A tryptophan in a loop is the landmark of this site on a YdhG-like domain-containing protein from Hymenobacteraceae. Facing it is a helical minibinder of 72 residues. Every structure and outcome here is computed, so treat each as plausible but unmeasured.

Target: MRSKTTTNQVDEYVDKLTPEKKLLAQEVRRIISGSVAHLEECVRWDCACYFFYGPVCYFASSRSGIHFGFFRGKELSDPHRRLVSRNGQYPHIKVRTLADIDETYFADLVREAVQLNQN

Starting binder: SVLKEIKKLLSKYLSKELYKEAVKQIEEFSEEQKKEFLEFVKKQIAEVENMSEEQQQEDIDMAVKIRLSTYD

This is the structural model for those sequences.
């Protein structure tokens, strides 16, 4: 048996979701990980969080699905205006079904957010 | 009450800067939402119990900011 890495906190977070939310979270997680290499992922603040020279993005369980959000989301272009927020902070996309997932757009947001941390 | 318990925990763990605004928003929650928020706060406090007081406040502040900003 191969030596195991430490238990991945995001694996555990996703594993505890209801089947419907798990499907959504797995898709969003795959998009995030595929858009930028070497993102650090962990669970903090009751969210699955991603870092690259600073905070990048997160996803979290919500009442009707998952939220996919950005720590510096106010600074993102967001040309299709998909990001929303109750108070203008930590804006997010509400993902209730697979139809809410725009893979190219989500990946573009992640890359832009990573770029903010490198400038 | 659930709100009273929330206020008790937040007064101890949340920064003064966030306390008033957080309570203002939470007062508008339904009773079900207040119960969910209380459980969330208890969970976050347990996650930080071995941290310094400064780090506890920073983590609880961030967790509450995100939760209130994304609350439906």
């Amino acid at each position: 048996m191969r030596s195991k890495t430490t238990t991945n906190q995001v694996d555990e977070y996703v594993d505890k979701l209801t089947p419907e939310k798990k499907l959504l979270a797995q898709e969003v997680r795959r998009i995030i990980s595929g858009s930028v290499a070497h993102l650090e992922e962990c669970v903090r603040w009751d969210c699955a969080c991603y870092f690259f020279y600073g905070p990048v993005c997160y996803f979290a369980s919500s009442r009707s699905g998952i939220h996919f959000g950005f720590f510096r989301g106010k600074e993102l272009s967001d040309p299709h205006r998909r990001l929303v927020s109750r108070n203008g902070q930590y804006p997010h996309i509400k993902v209730r079904t697979l139809a809410d997932i725009d893979e190219t757009y989500f990946a573009d947001l992640v890359r832009e957010a990573v770029q903010l941390n490198q400038n | 009450s659930v709100l009273k318990e929330i206020k008790k925990l937040l007064s101890k763990y949340l920064s003064k800067e966030l306390y008033k605004e957080a309570v203002k928003q939470i007062e508008e929650f339904s009773e079900e939402q207040k119960k969910e928020f209380l459980e969330f706060v208890k969970k976050q406090i347990a996650e930080v119990e071995n941290m310094s007081e400064e780090q506890q406040q920073e983590d609880i502040d961030m967790a509450v900011k995100i939760r209130l900003s994304t609350y439906d």

That tryptophan is the target's W45. From helix 4, binder M62, A63 and I66 gather around it, while M62, K65, I66 and S69 meet target Y90. Salt bridges reach target R44, D46 and R63. This design is our first lead.

Would you keep the A63I mutant or drop it?

Prediction: Drop it; modelled binding suffers. Both side chains touch target W45 from helix 4, but binder K43 loses its salt bridge to target D46. The extra bulk may nudge the neighboring helix.

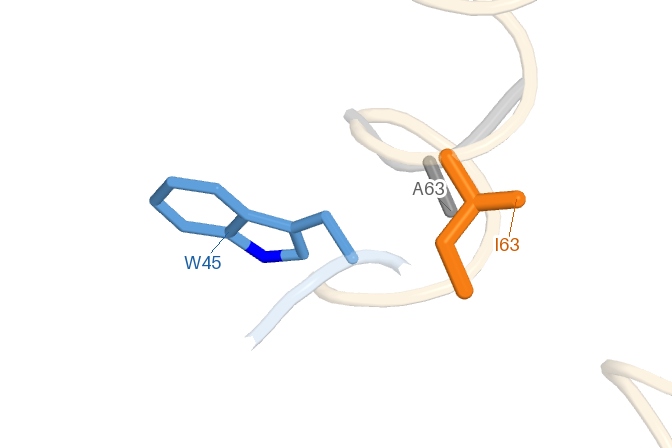
A63I beside target W45, with the old side chain gray, the new one orange and the target blue. Each close-up shows one of several predicted models, with close polar atoms joined by dashes; the description keeps to bonds found in a majority of the models.

What's the likely effect of M62W?

Prediction: Likely a loss in binding. The tryptophan keeps methionine's contacts with target W45 and Y90 and adds P55, but the binder shifts, perhaps to fit the ring. Binder E36 loses its salt bridge to target R63, and binder S69 its hydrogen bonds to target R86 and N87.

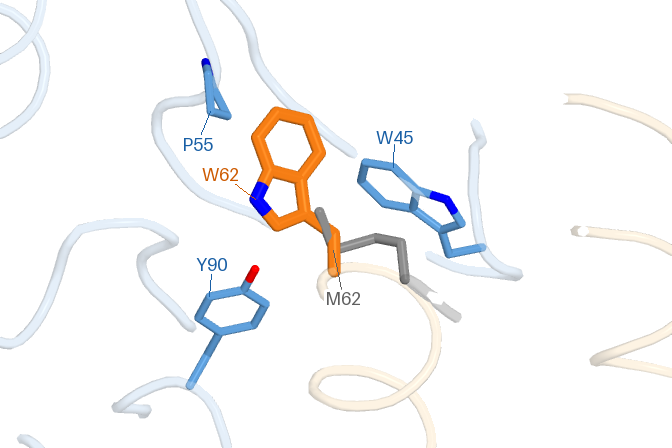
M62W with target W45, P55 and Y90.

Does pairing E36G with K65I make a worse binder than the current lead?

Prediction: Yes, it is expected to be worse. Glycine in helix 3 gives up the salt bridge to target R63. Isoleucine in helix 4 keeps target Y90 and adds Q89, while binder S69 loses target N87 and Y90. Either swap could be responsible.

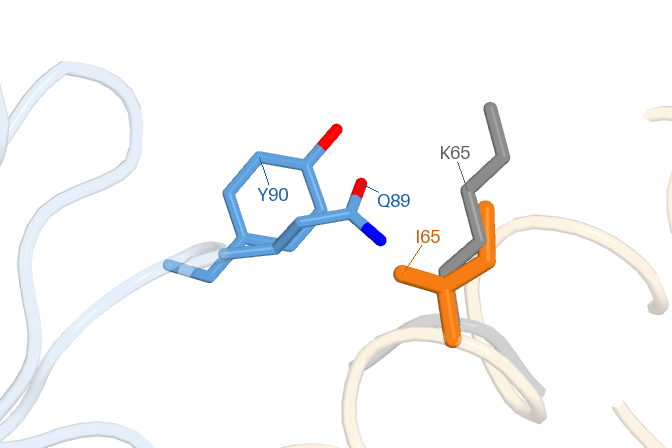
K65I with target Q89 and Y90.

After L68S, does binding go down?

Prediction: Yes, computed binding goes down. Leucine and serine alike only graze target R86 from helix 4, so direct contacts don't explain it. Binder S69 slips away from target Y90, suggesting an indirect cost, perhaps from serine's weaker preference for helices.

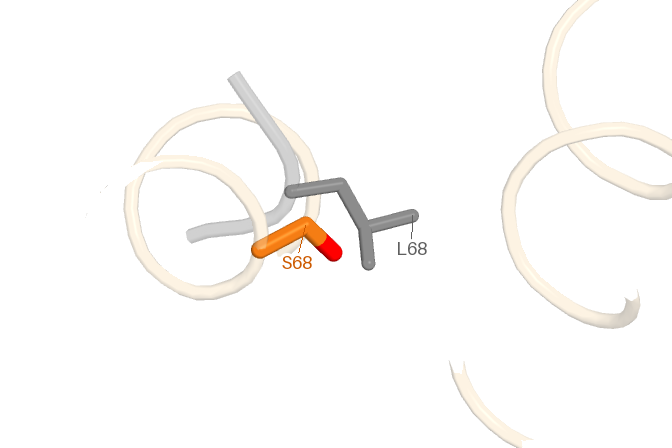
L68S, with no target residue near enough to draw.

Is Y71F one to keep or to drop?

Prediction: Either way; predicted binding hardly shifts. This binder loop residue just brushes target R86 with or without its hydroxyl, which seems to contribute little. The starting design remains the current lead.

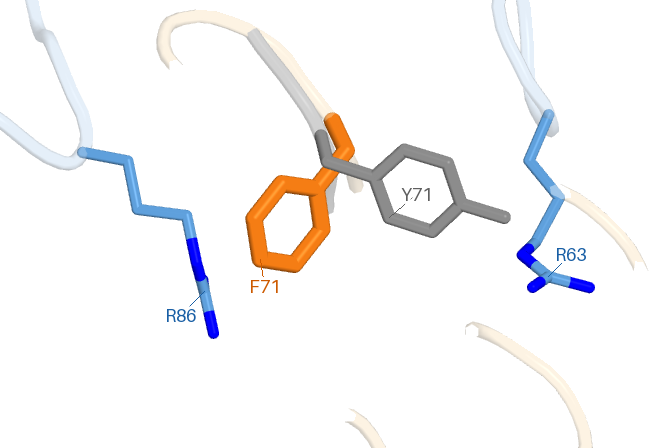
Y71F with target R63 and R86.

What should we expect from D59S together with I66L?

Prediction: Likely a gain in binding. In helix 4, serine trades a salt bridge with target R44 for a faint touch on W45. Leucine retains target W45, Y58 and Y90 and adds C47, and binder Q44 now meets W45. Leucine may fit this largely aromatic patch better, though neither swap is tested alone. Both carry forward.

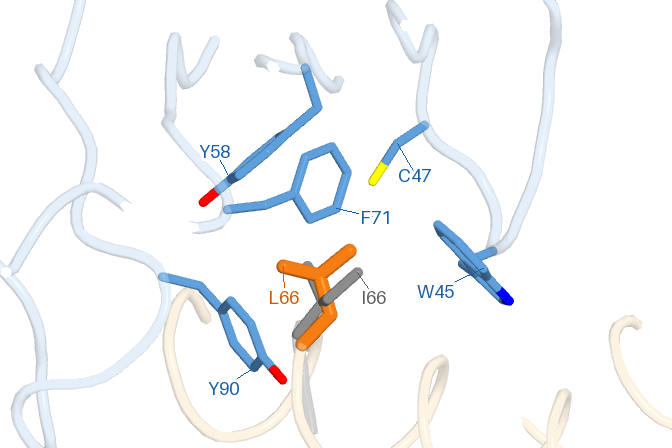
I66L among target W45, C47, Y58, F71 and Y90.

Is the T70V mutant worse at binding than the current lead?

Prediction: No, it is modelled as about equivalent. At the end of helix 4, threonine touches target H92 and makes a backbone hydrogen bond to H67; valine rests against H67 and bonds through its backbone to target R86. Binder Y71 gains contacts while binder M62 loses target F71, so the changes may cancel. T70 stays.

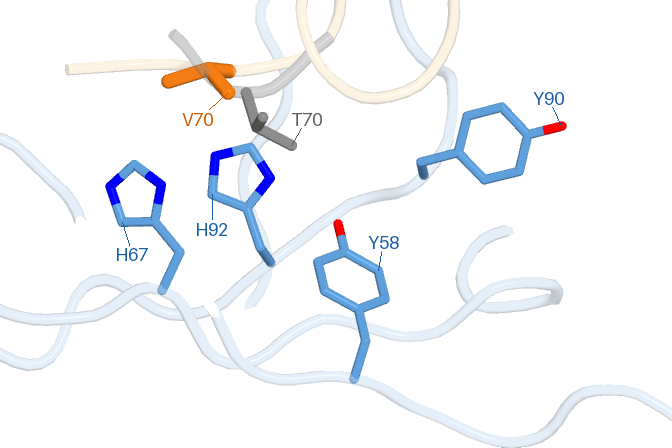
T70V with target Y58, H67, Y90 and H92.

Would you keep M62I or drop it?

Prediction: Keep it; predicted binding improves. Isoleucine holds target W45 and Y90 but lets go of F71. Binder Q44 leaves W45, while binder S59 gains hydrogen bonds to it and binder K65 a backbone bond to target N87. A compact, branched side chain may seat the helix better. I62 joins the current lead.

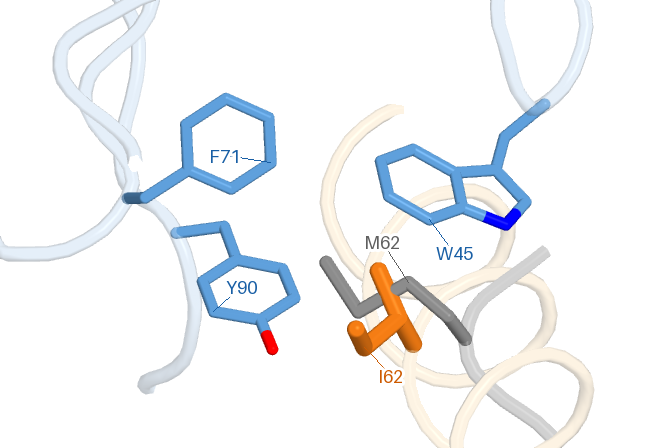
M62I with target W45, F71 and Y90.

What's the likely effect of I62L plus D72N?

Prediction: Likely a large loss in binding. Leucine reaches target F71 as well as W45 and Y90, but the backbone hydrogen bonds from binder S59 and K65 disappear. At the binder's tip, asparagine loses aspartate's charge and its hydrogen bond to target R63's backbone. The blame can't be divided.

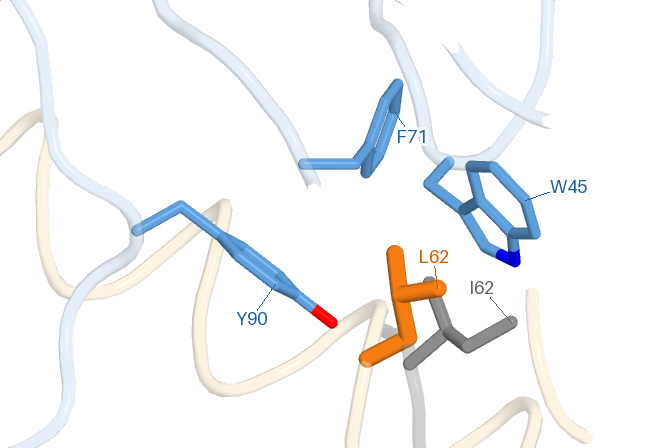
I62L with target W45, F71 and Y90.

Does I62G bind worse than the current lead?

Prediction: Yes, it is expected to be far worse. Glycine scarcely reaches target W45 and Y90, and binder S59 and S69 lose hydrogen bonds. Removing the side chain probably leaves a gap between the rings and loosens the helix.

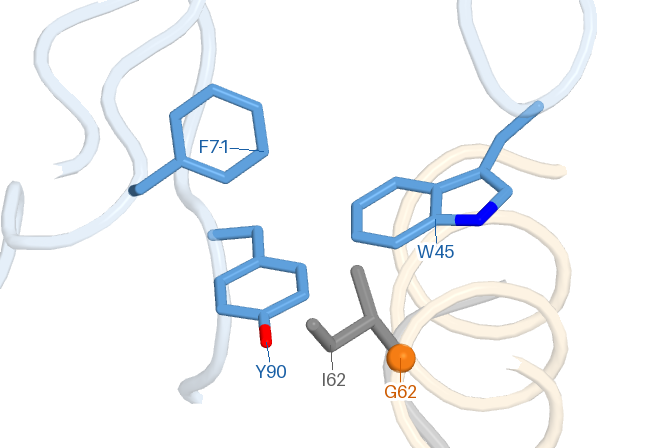
I62G with target W45, F71 and Y90.

With I62 in place, does T70V send binding down?

Prediction: No, computed binding goes up instead. Valine exchanges threonine's contacts with target Y58, H67 and H92 for a backbone-to-backbone hydrogen bond with R63. Binder K65 and S69 lose some contacts, but L18, E21 and Q25 on helix 2 now meet target G88, N87 and R86. That broader footprint may explain why a previously neutral swap helps here. V70 carries forward.

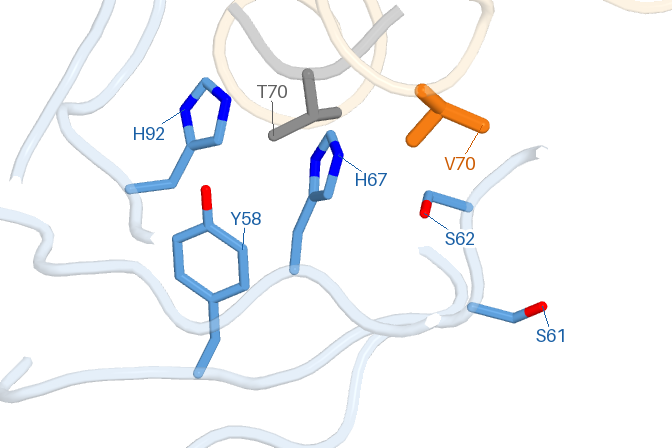
T70V with target Y58, S61, S62, H67 and H92.

Should F40Y be kept or dropped?

Prediction: Drop it; modelled binding suffers. The helix 3 ring still lies against target D46 and adds a hydrogen bond to W45's backbone. However, binder E47 comes close to the like-charged D46, and helix 2 loses its new contacts, which plausibly outweighs the bond.

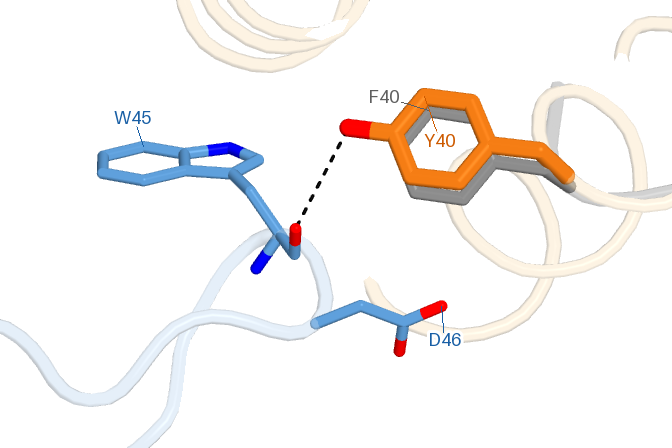
F40Y with target W45 and D46.

What is K65L likely to do?

Prediction: Likely weaken binding. Lysine lies along target G88 and Y90, bonding backbone to backbone with Y90. Leucine still touches Y90, but its backbone bonds to target N87, and helix 2 again loses contacts. Lysine may hold this target loop in a more accessible position.

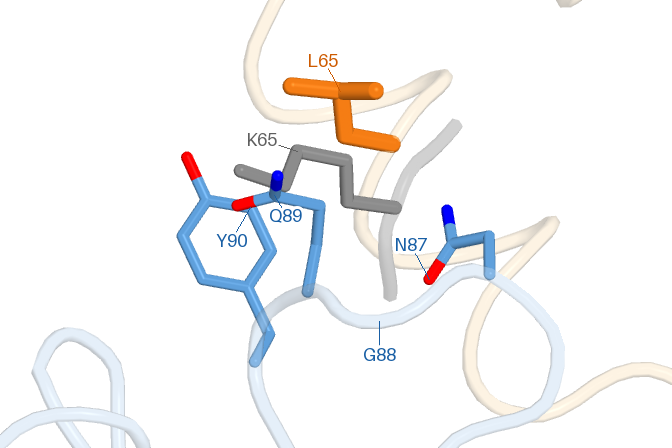
K65L with target N87, G88, Q89 and Y90.

Is I62A a worse binder than the current lead?

Prediction: Yes, it is modelled as much worse. Alanine touches target W45 but loses Y90, and helix 2 gives up contacts with target R86 through G88. A methyl group seems too short to span both rings.

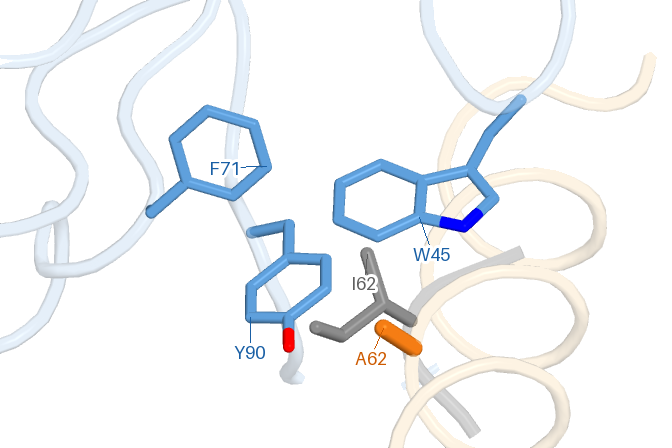
I62A with target W45, F71 and Y90.

After Q25Y and Q44V together, does binding fall?

Prediction: Yes, predicted binding falls sharply. On helix 2, glutamine touches target R86 and hydrogen-bonds to Q89 and N87's backbone, whereas tyrosine merely leans on N87. On helix 3, valine nearly loses glutamine's contact with target W45. Binder E28's salt bridge to R86 also breaks. Lost polar contacts may matter, but neither swap is isolated.

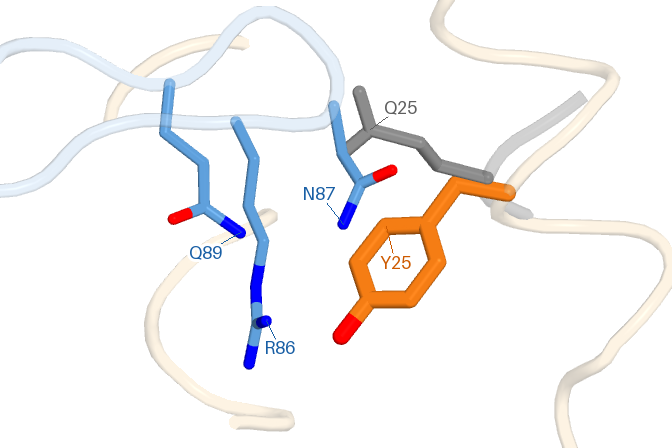
Q25Y with target R86, N87 and Q89.

Would you keep the I62F mutant or drop it?

Prediction: Drop it; computed binding suffers badly. Phenylalanine keeps target W45 and Y90 and adds F71, yet helix 2 loses contacts with target R86 through G88. The ring may be too bulky to let the rest of the binder settle.

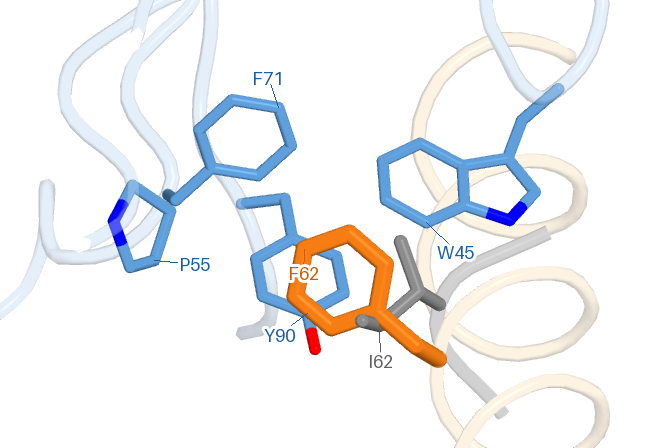
I62F with target W45, P55, F71 and Y90.

The best design overall carries D59S, M62I, I66L and T70V. It is predicted to bind far better than the start, with a confidently modelled interface.

Final binder: SVLKEIKKLLSKYLSKELYKEAVKQIEEFSEEQKKEFLEFVKKQIAEVENMSEEQQQESIDIAVKLRLSVYD

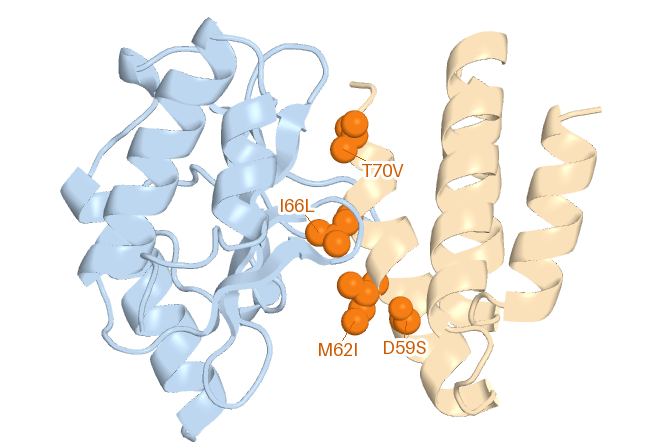
The final complex, with the target pale blue, the binder pale orange and the changed side chains as orange spheres.

So what does this target want? The predictions favor a helix that lays medium-sized aliphatic side chains against target W45 and Y90. Isoleucine does best at binder position 62, with a small alanine at 63. Leucine at 66 and serine at 59 are favored as a pair, the first filling the aromatic patch and the second ending up hydrogen-bonded to W45. Valine at 70 helps only once I62 is present.

Around that core, the predictions favor keeping binder K65 and L68, F40 beside target D46, and helix 2 against the target's R86 to Q89 loop, where binder Q25 and E28 supply polar partners. They argue against tiny or aromatic residues at binder position 62, extra bulk at 63, and probably negative charge near target D46. Above all, they warn against buying a local contact at the expense of the wider interface.